Interviewer: The target is the bacterial UPF0738 protein SAOUHSC_00941: MRLYINEIKIKDDILYCYTEDSIKGLSEVGQMLVDSDNYAFAYTLDDGKAYAYLIFVQETWTMLHENMTKKIIINDELELTEFHQELTYILDNIKGNNNYGKEFVATVEETFDIE

The starting binder is a nanobody: QVQLQESGGGLVQAGGSLRLSCAASGRTFSILFNGWYRQAPGKEREFVATIDVLGSTIYADSVKGRFTISRDNAKNTVYLQMNSLKPEDTAVYYCAAAEKLTAPGPFSPGGYAYWGQGTQVTVSS

The two are predicted to dock like this:
């Protein structure tokens, strides 16, 4: 199940992200996945039976970059405690690695100011 | 807690095709990543392809456009379709699985917890 982030607000040095879907009963798994075909990152959640994915599409990336060290809370109810570490990890994997696709890599490197 | 078994290797002429299968058993619901690696004699094990639970795929440059990784969730099986085979593709092919990847990421064999025994692919000129 894909849960798209469609609104981001900064308040009191916290990054508040919202999806229209309910996240009740979901806990974080913490692994971030790279969806290079759709220019998105997915943060893994589960309900104890199946995975759900918080989708951070390309349009959200500038806000993520500018606020990367901030606490992130989804729908006012779930903190993503591994988000910064996982985002850093996938950016390191993408950097200079054309196995992800040249255009995708260039876009990520430009958006996140990666040398 | 996860067991992997490759099949489908063999001898093929250059330009030919093979399909490798990787059957998984055990606690397969926790697997987030599946991958194929290969090792030629005297060389280090190298990345070939990976697929995640979203169906997102990544390929080594040397195989991109020729190889296709896929997953059949109903069968708990991952496939590697290898087309336009070259003598340079000769190696033992290993399937791998991970519940979580750590540094150095999906391109390093060190990030995978579960491995099959390998299947030989030999491409003759």
């Amino acid at each position: 199940m894909r849960l798209y982030i469609n609104e981001i607000k900064i308040k009191d040095d916290i990054l508040y992200c919202y999806t229209e879907d309910s996240i009740k009963g979901l806990s974080e798994v913490g692994q971030m996945l790279v969806d290079s075909d759709n220019y998105a990152f997915a943060y893994t959640l589960d309900d104890g039976k199946a995975y759900a994915y918080l989708i951070f599409v390309q349009e959200t990336w500038t806000m993520l970059h500018e606020n990367m060290t901030k606490k992130i809370i989804i729908n006012d109810e779930l903190e993503l405690t591994e988000f910064h570490q996982e985002l850093t990890y996938i950016l390191d994997n993408i950097k200079g690695n054309n196995n992800y696709g040249k255009e995708f890599v260039a876009t990520v490197e430009e958006t996140f100011d990666i040398e | 807690q996860v067991q992997l078994q490759e099949s489908g290797g063999g001898l093929v002429q250059a330009g030919g095709s093979l399909r490798l299968s990787c059957a998984a058993s055990g606690r397969t619901f926790s697997i987030l990543f599946n991958g194929w690696y290969r090792q030629a004699p005297g060389k280090e094990r190298e990345f070939v392809a990976t697929i995640d639970v979203l169906g997102s795929t990544i390929y080594a440059d040397s195989v991109k456009g020729r190889f296709t990784i896929s997953r059949d969730n109903a069968k708990n099986t991952v496939y590697l379709q290898m087309n336009s085979l070259k003598p340079e593709d000769t190696a033992v092919y290993y399937c791998a699985a991970a519940e979580k990847l750590t540094a150095p990421g999906p391109f390093s064999p060190g990030g995978y917890a579960y491995w099959g025994q390998g299947t030989q692919v030999t491409v003759s000129s």

Where do they meet?

Designer: Every structure and outcome here is predicted, not measured. Numbering runs sequentially along each chain, without an antibody scheme. The binder's CDR1 and CDR2 loops cover target strands bearing Q31, L33, V34, Y51 and Y53, while CDR3 reaches the target's helical E86, Y89, N93, N99 and Y100.

Interviewer: The first trial mutates the binder with S56G and L101P. S56 hydrogen-bonds to target V34's backbone, and L101's backbone to target Q31 and Y89. Does the variant outperform the start?

Designer: No, it is predicted to underperform, with no reliable placement. Glycine lacks the hydroxyl and proline the backbone NH, so either could cost a bond.

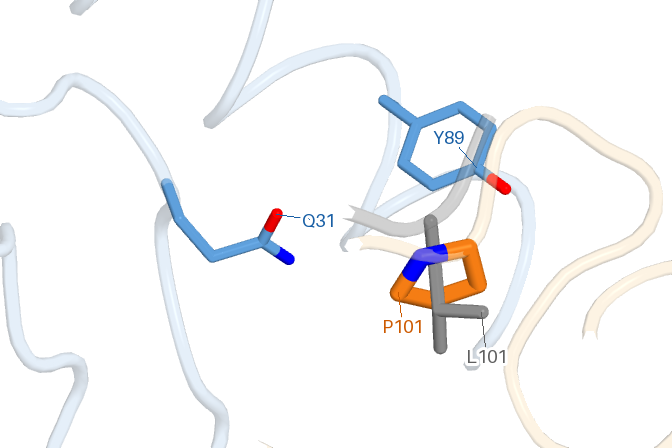
L101P beside target Q31 and Y89, with the old side chain gray, the new orange and target residues blue. Only one of the repeated predictions is pictured each time, with dashes for its possible hydrogen bonds; the description keeps to bonds found in a majority of the models.

Interviewer: S30's backbone bonds to target Y51, and L54 rests on target L33 and Y53. How do S30T and L54K affect the favourability of binding?

Designer: It goes down in the prediction, and the pose is uncertain. Lysine's charge may suit that greasy patch poorly.

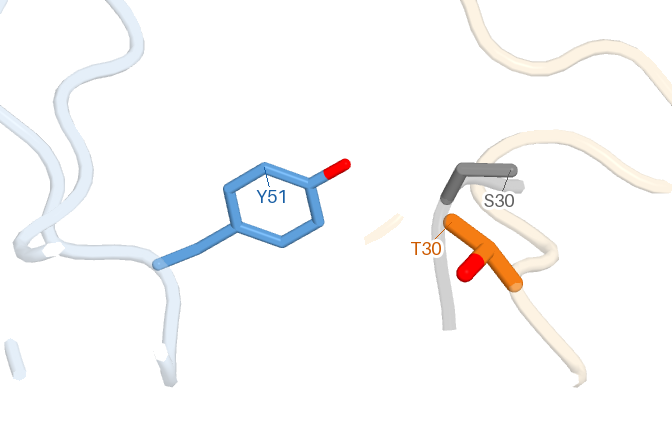
S30T overlaid on the earlier pose, near target Y51.

Interviewer: V53 lies against target Y53, and Y59 grazes target N99. If built, would a V53L and Y59E variant beat the incumbent?

Designer: Probably not; they'd be even. Leucine reaches target Y51 as well, glutamate finds no lasting partner, and the backbone bond to Y51 shifts from binder S30 to F29. The extra packing brings no apparent benefit.

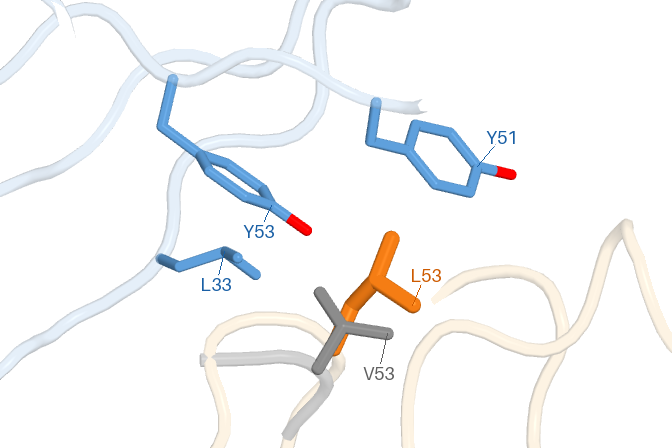
V53L with target L33, Y51 and Y53.

Interviewer: F33 sits against target Q31 and L33. Is F33T, with Y59F at the interface's edge, a help, a hindrance or neither?

Designer: A predicted hindrance, without a dependable pose. Threonine may be too small to replace the ring.

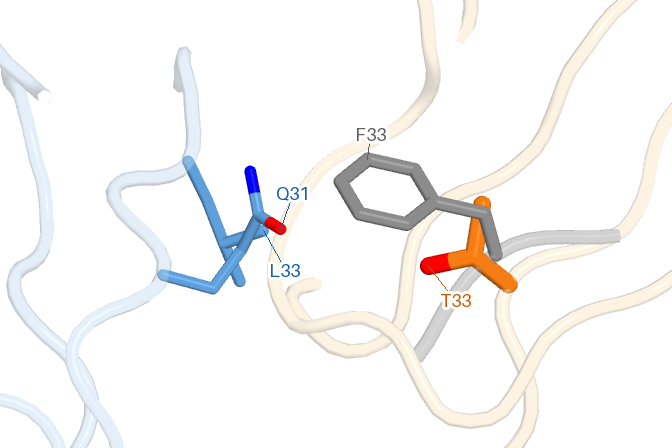
F33T overlaid on the earlier pose, near target Q31 and L33.

Interviewer: V53M and S56N alter the contacts with target Y53 and V34. Does this variant outperform the incumbent?

Designer: No, it is expected to bind less well. Longer side chains might crowd the strands, but the placement is too uncertain to tell.

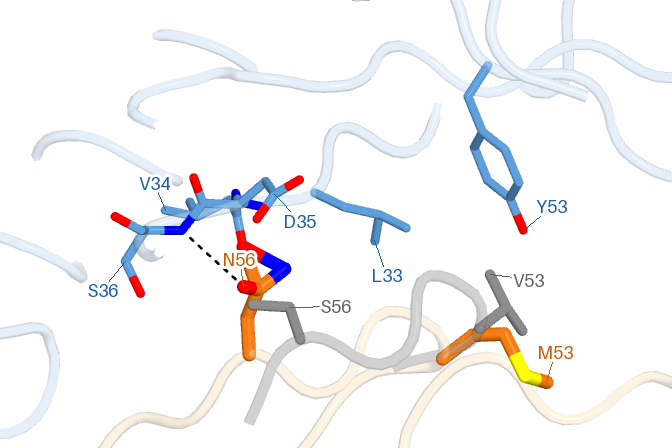
S56N and V53M with target L33, V34, D35, S36 and Y53.

Interviewer: K100 forms a salt bridge with target E86, and F107 nestles against target N97, N99 and Y100. What do K100R and F107Y do to binding?

Designer: Its computed favourability is unaffected. Arginine trades the bridge for packing on target Q31, and tyrosine keeps the ring's contacts. That bridge seems dispensable.

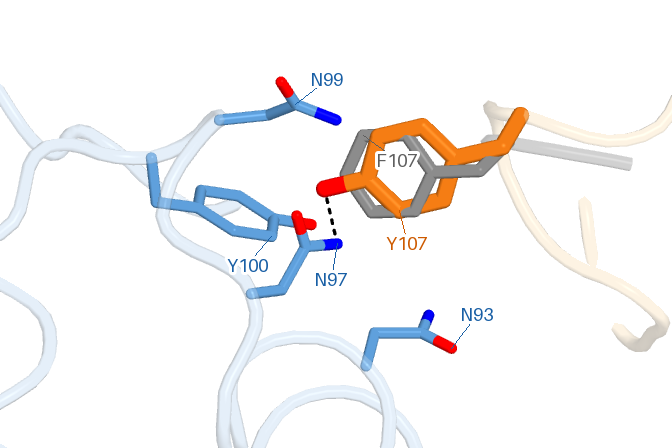
F107Y among target N93, N97, N99 and Y100.

Interviewer: Back to S30, by target Y51, and L54, on target L33 and Y53. Would S30R with L54I beat the incumbent?

Designer: Most likely, yes, and both carry forward. In the model, arginine forms a salt bridge with target D46, while isoleucine keeps the hydrophobic contacts and adds target D35. Either could explain the gain.

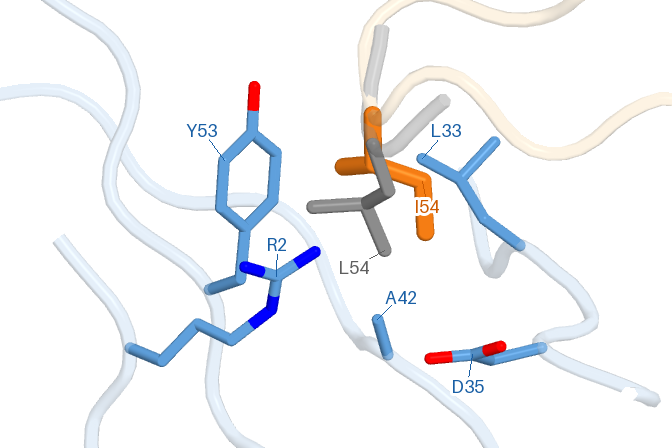
L54I with target R2, L33, D35, A42 and Y53.

Interviewer: D52 only brushes target L33 and V34, as Y59 does target N99. Your verdict on D52P with Y59L?

Designer: A large hindrance, by prediction, with no trustworthy pose. Such faint contacts hardly explain it, though proline may distort CDR2.

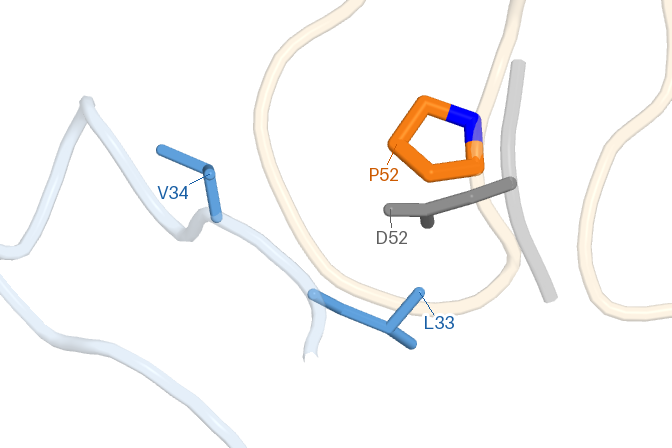
D52P beside target L33 and V34.

Interviewer: The next trial puts D52N at that same spot and adds I58Y, where isoleucine leans on target N99 and Y100. Does it outperform the incumbent?

Designer: Yes, by a wide predicted margin, and both mutations stay. Asparagine bonds to target V34's backbone. Tyrosine bonds to the backbone of target V34 and S36 and packs against S36 and Y100. Binder F47 gains target N99, though L101 loses its bond to target Y89. Satisfying exposed backbone groups plausibly drives the improvement.

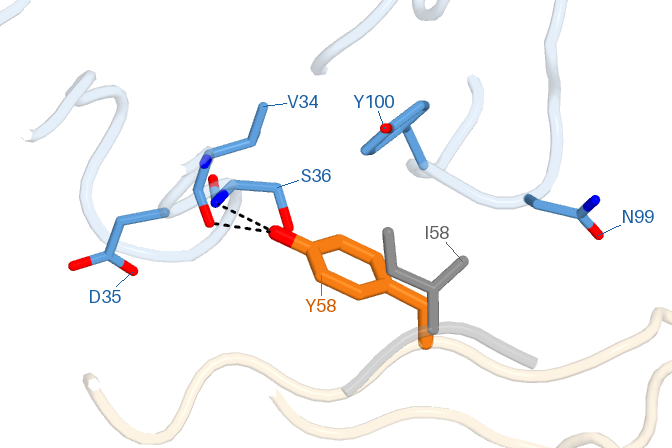
I58Y with target V34, D35, S36, N99 and Y100.

Interviewer: F33 covers target Q31 and L33, and F107 the patch around target N99. How does binding respond to F33L with F107Y?

Designer: Its predicted favourability drops steeply, and no clear pose emerges. F107Y appears in an earlier neutral pair, so I suspect the loss of F33's ring, though the background differs.

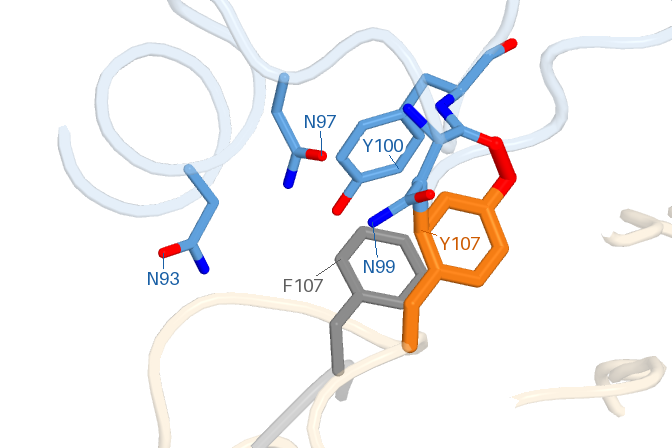
F107Y beside target N93, N97, N99 and Y100.

Interviewer: I54 touches target L33, D35 and Y53, with a backbone bond to target R2. T102's backbone bonds to target Y89. Would I54Q with T102P beat the incumbent?

Designer: Probably not; it would fall far short, and its placement is unresolved. Glutamine may be too polar for that patch, and proline may bend CDR3 unfavourably.

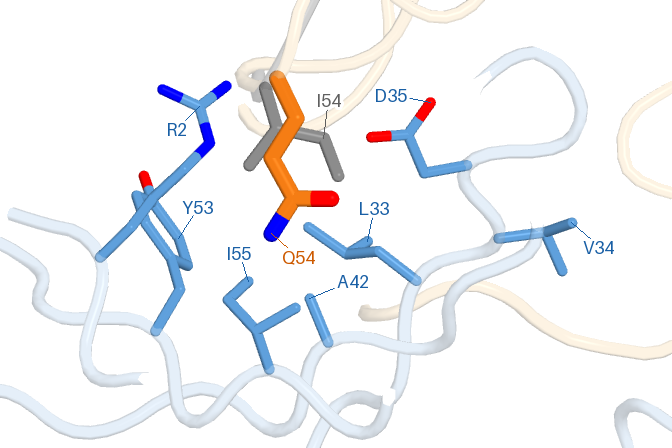
I54Q overlaid on the earlier pose, near target R2, L33, D35 and Y53.

Interviewer: Take I54L on the same patch, plus Y58N, replacing the ring that spans target V34, S36 and Y100. Help, hindrance or neither?

Designer: A hindrance in the model. Leucine swaps target D35 for A42. Asparagine bonds to target S36 and N99's backbone, but the ring's packing goes, as does binder S56's bond to target V34. Those losses probably outweigh the new bonds.

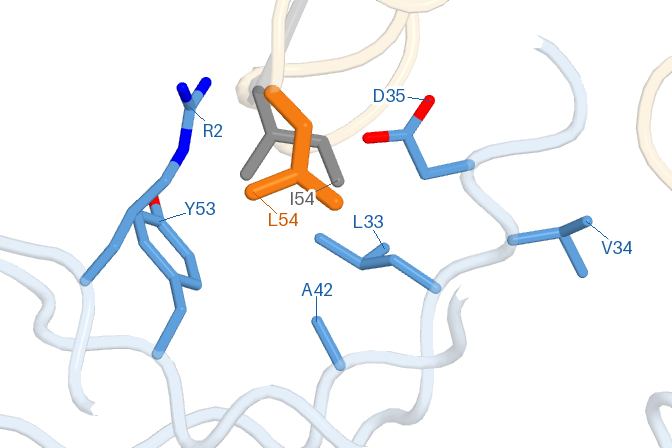
I54L with target R2, L33, D35, A42 and Y53.

Interviewer: F33N and Y58H replace the rings on target L33 and Y100, respectively. Does that outperform the incumbent?

Designer: No, it is predicted to underperform badly. Histidine still meets target Y100 and bonds to S36 and N99, but asparagine scarcely reaches L33. Binder F47 and S56 lose contacts, while F29 gains some. Leaving the target's Q31 and L33 less covered may be costly.

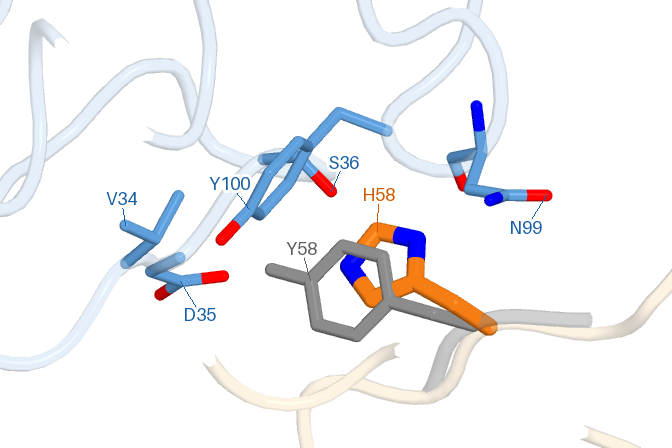
Y58H with target V34, D35, S36, N99 and Y100.

Interviewer: Y58 and F107 both border target Y100. How do Y58I and F107Y affect the favourability of binding?

Designer: It is computed to go down. Isoleucine packs against target N99 and Y100 but cannot make tyrosine's hydrogen bonds, and binder Y107 retains only target N97. New bonds from binder S56 and L101 apparently don't compensate.

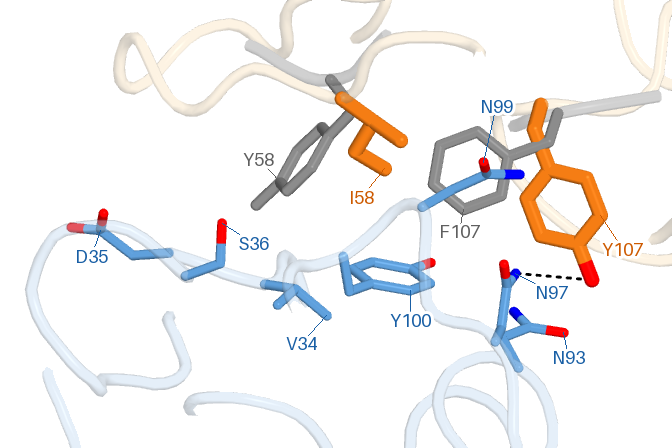
Y58I and F107Y with target V34, S36, N97, N99 and Y100.

Interviewer: V53 rests on target Y53, and A103 skims target Y89. Would V53S with A103G beat the incumbent?

Designer: Most likely, yes, so both are kept. The modelled serine hydrogen-bonds to target Y53, and glycine's backbone takes over binder T102's bond to target Y89. The hydroxyl may suit the tyrosine, or glycine's flexibility may let CDR3 settle closer.

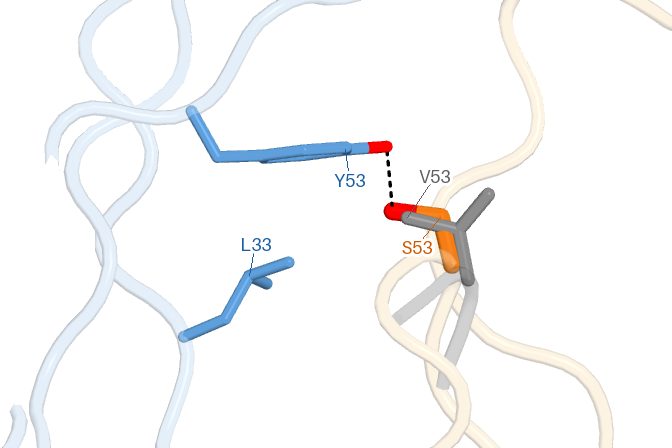
V53S beside target L33 and Y53.

Interviewer: G103 now holds target Y89, and P106 lightly touches target N93 and Y100. Your verdict on G103P with P106L?

Designer: An expected hindrance. Proline packs against target Y89 instead of bonding, and leucine only grazes N93. Binder T102 regains its bond, but P104 and G105 lose theirs to target N93 and Y89, suggesting a less suitable loop shape.

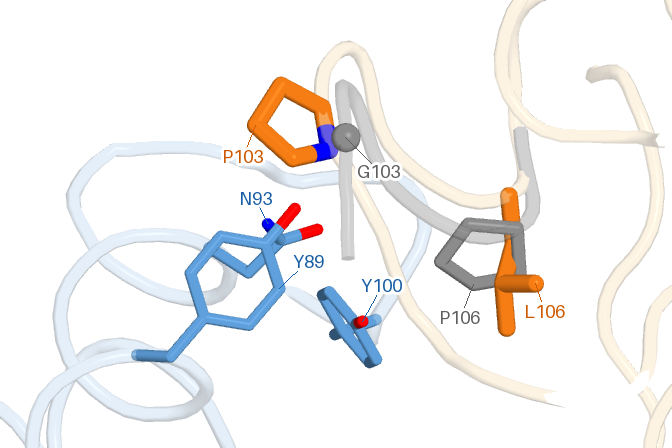
G103P and P106L with target Y89, N93 and Y100.

Interviewer: I54 contacts target R2, L33 and Y53, and L101's backbone bonds to target Q31. Does I54L with L101I outperform the incumbent?

Designer: No, they are predicted to perform alike, so the incumbent stays. Both positions keep their backbone bonds, and leucine packs against target L33, A42 and Y53, though binder P104 loses its bond to target N93. These similar side chains seem interchangeable here.

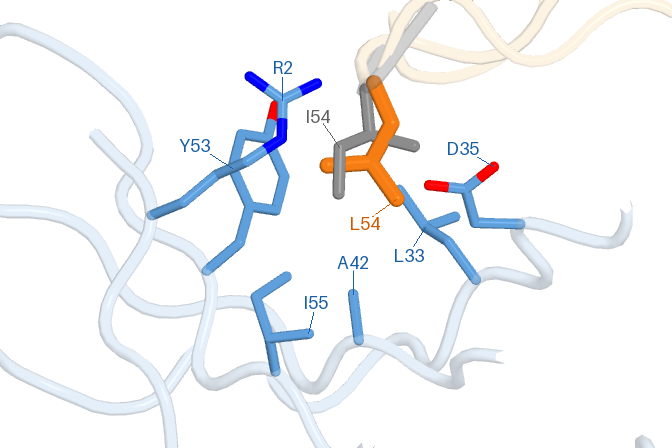
I54L among target R2, L33, A42 and Y53.

Interviewer: Which design comes out best overall?

Designer: The one carrying S30R, D52N, V53S, L54I, I58Y and A103G, predicted to bind far better than the start, with a confidently modelled interface: QVQLQESGGGLVQAGGSLRLSCAASGRTFRILFNGWYRQAPGKEREFVATINSIGSTYYADSVKGRFTISRDNAKNTVYLQMNSLKPEDTAVYYCAAAEKLTGPGPFSPGGYAYWGQGTQVTVSS

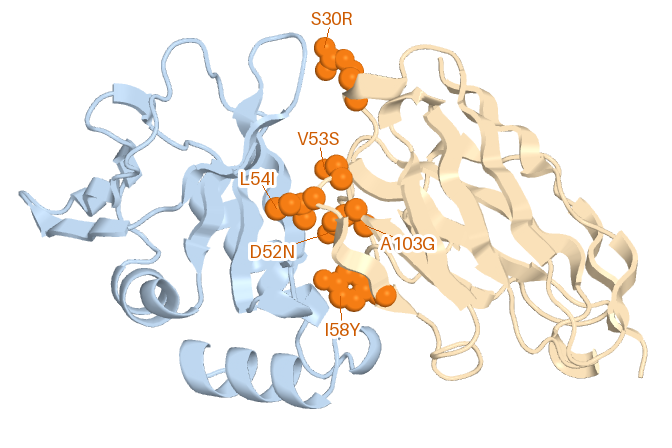
The final complex, target pale blue and binder pale orange, with side chains that differ from the start as orange spheres.

Interviewer: What does this target want from a binder?

Designer: The mutations come in pairs, so individual preferences are inferences. On the target's strands, the predictions favour an aromatic F33 beside L32, and isoleucine or leucine at binder position 54. Around that hydrophobic centre they favour hydrogen bonding: N52, S56 and Y58 to target V34's backbone, and S53 to target Y53. Binder R30 accompanies a gain, although its salt bridge is absent from the final model.

Toward the helices, they favour a ring at binder position 107 and glycine at 103, in a loop whose backbone meets target Y89 and N93. They disfavour variants with smaller residues at binder positions 33 or 58, polar or charged ones at 54, replacements for S56, or new prolines at 52 and 101 to 103.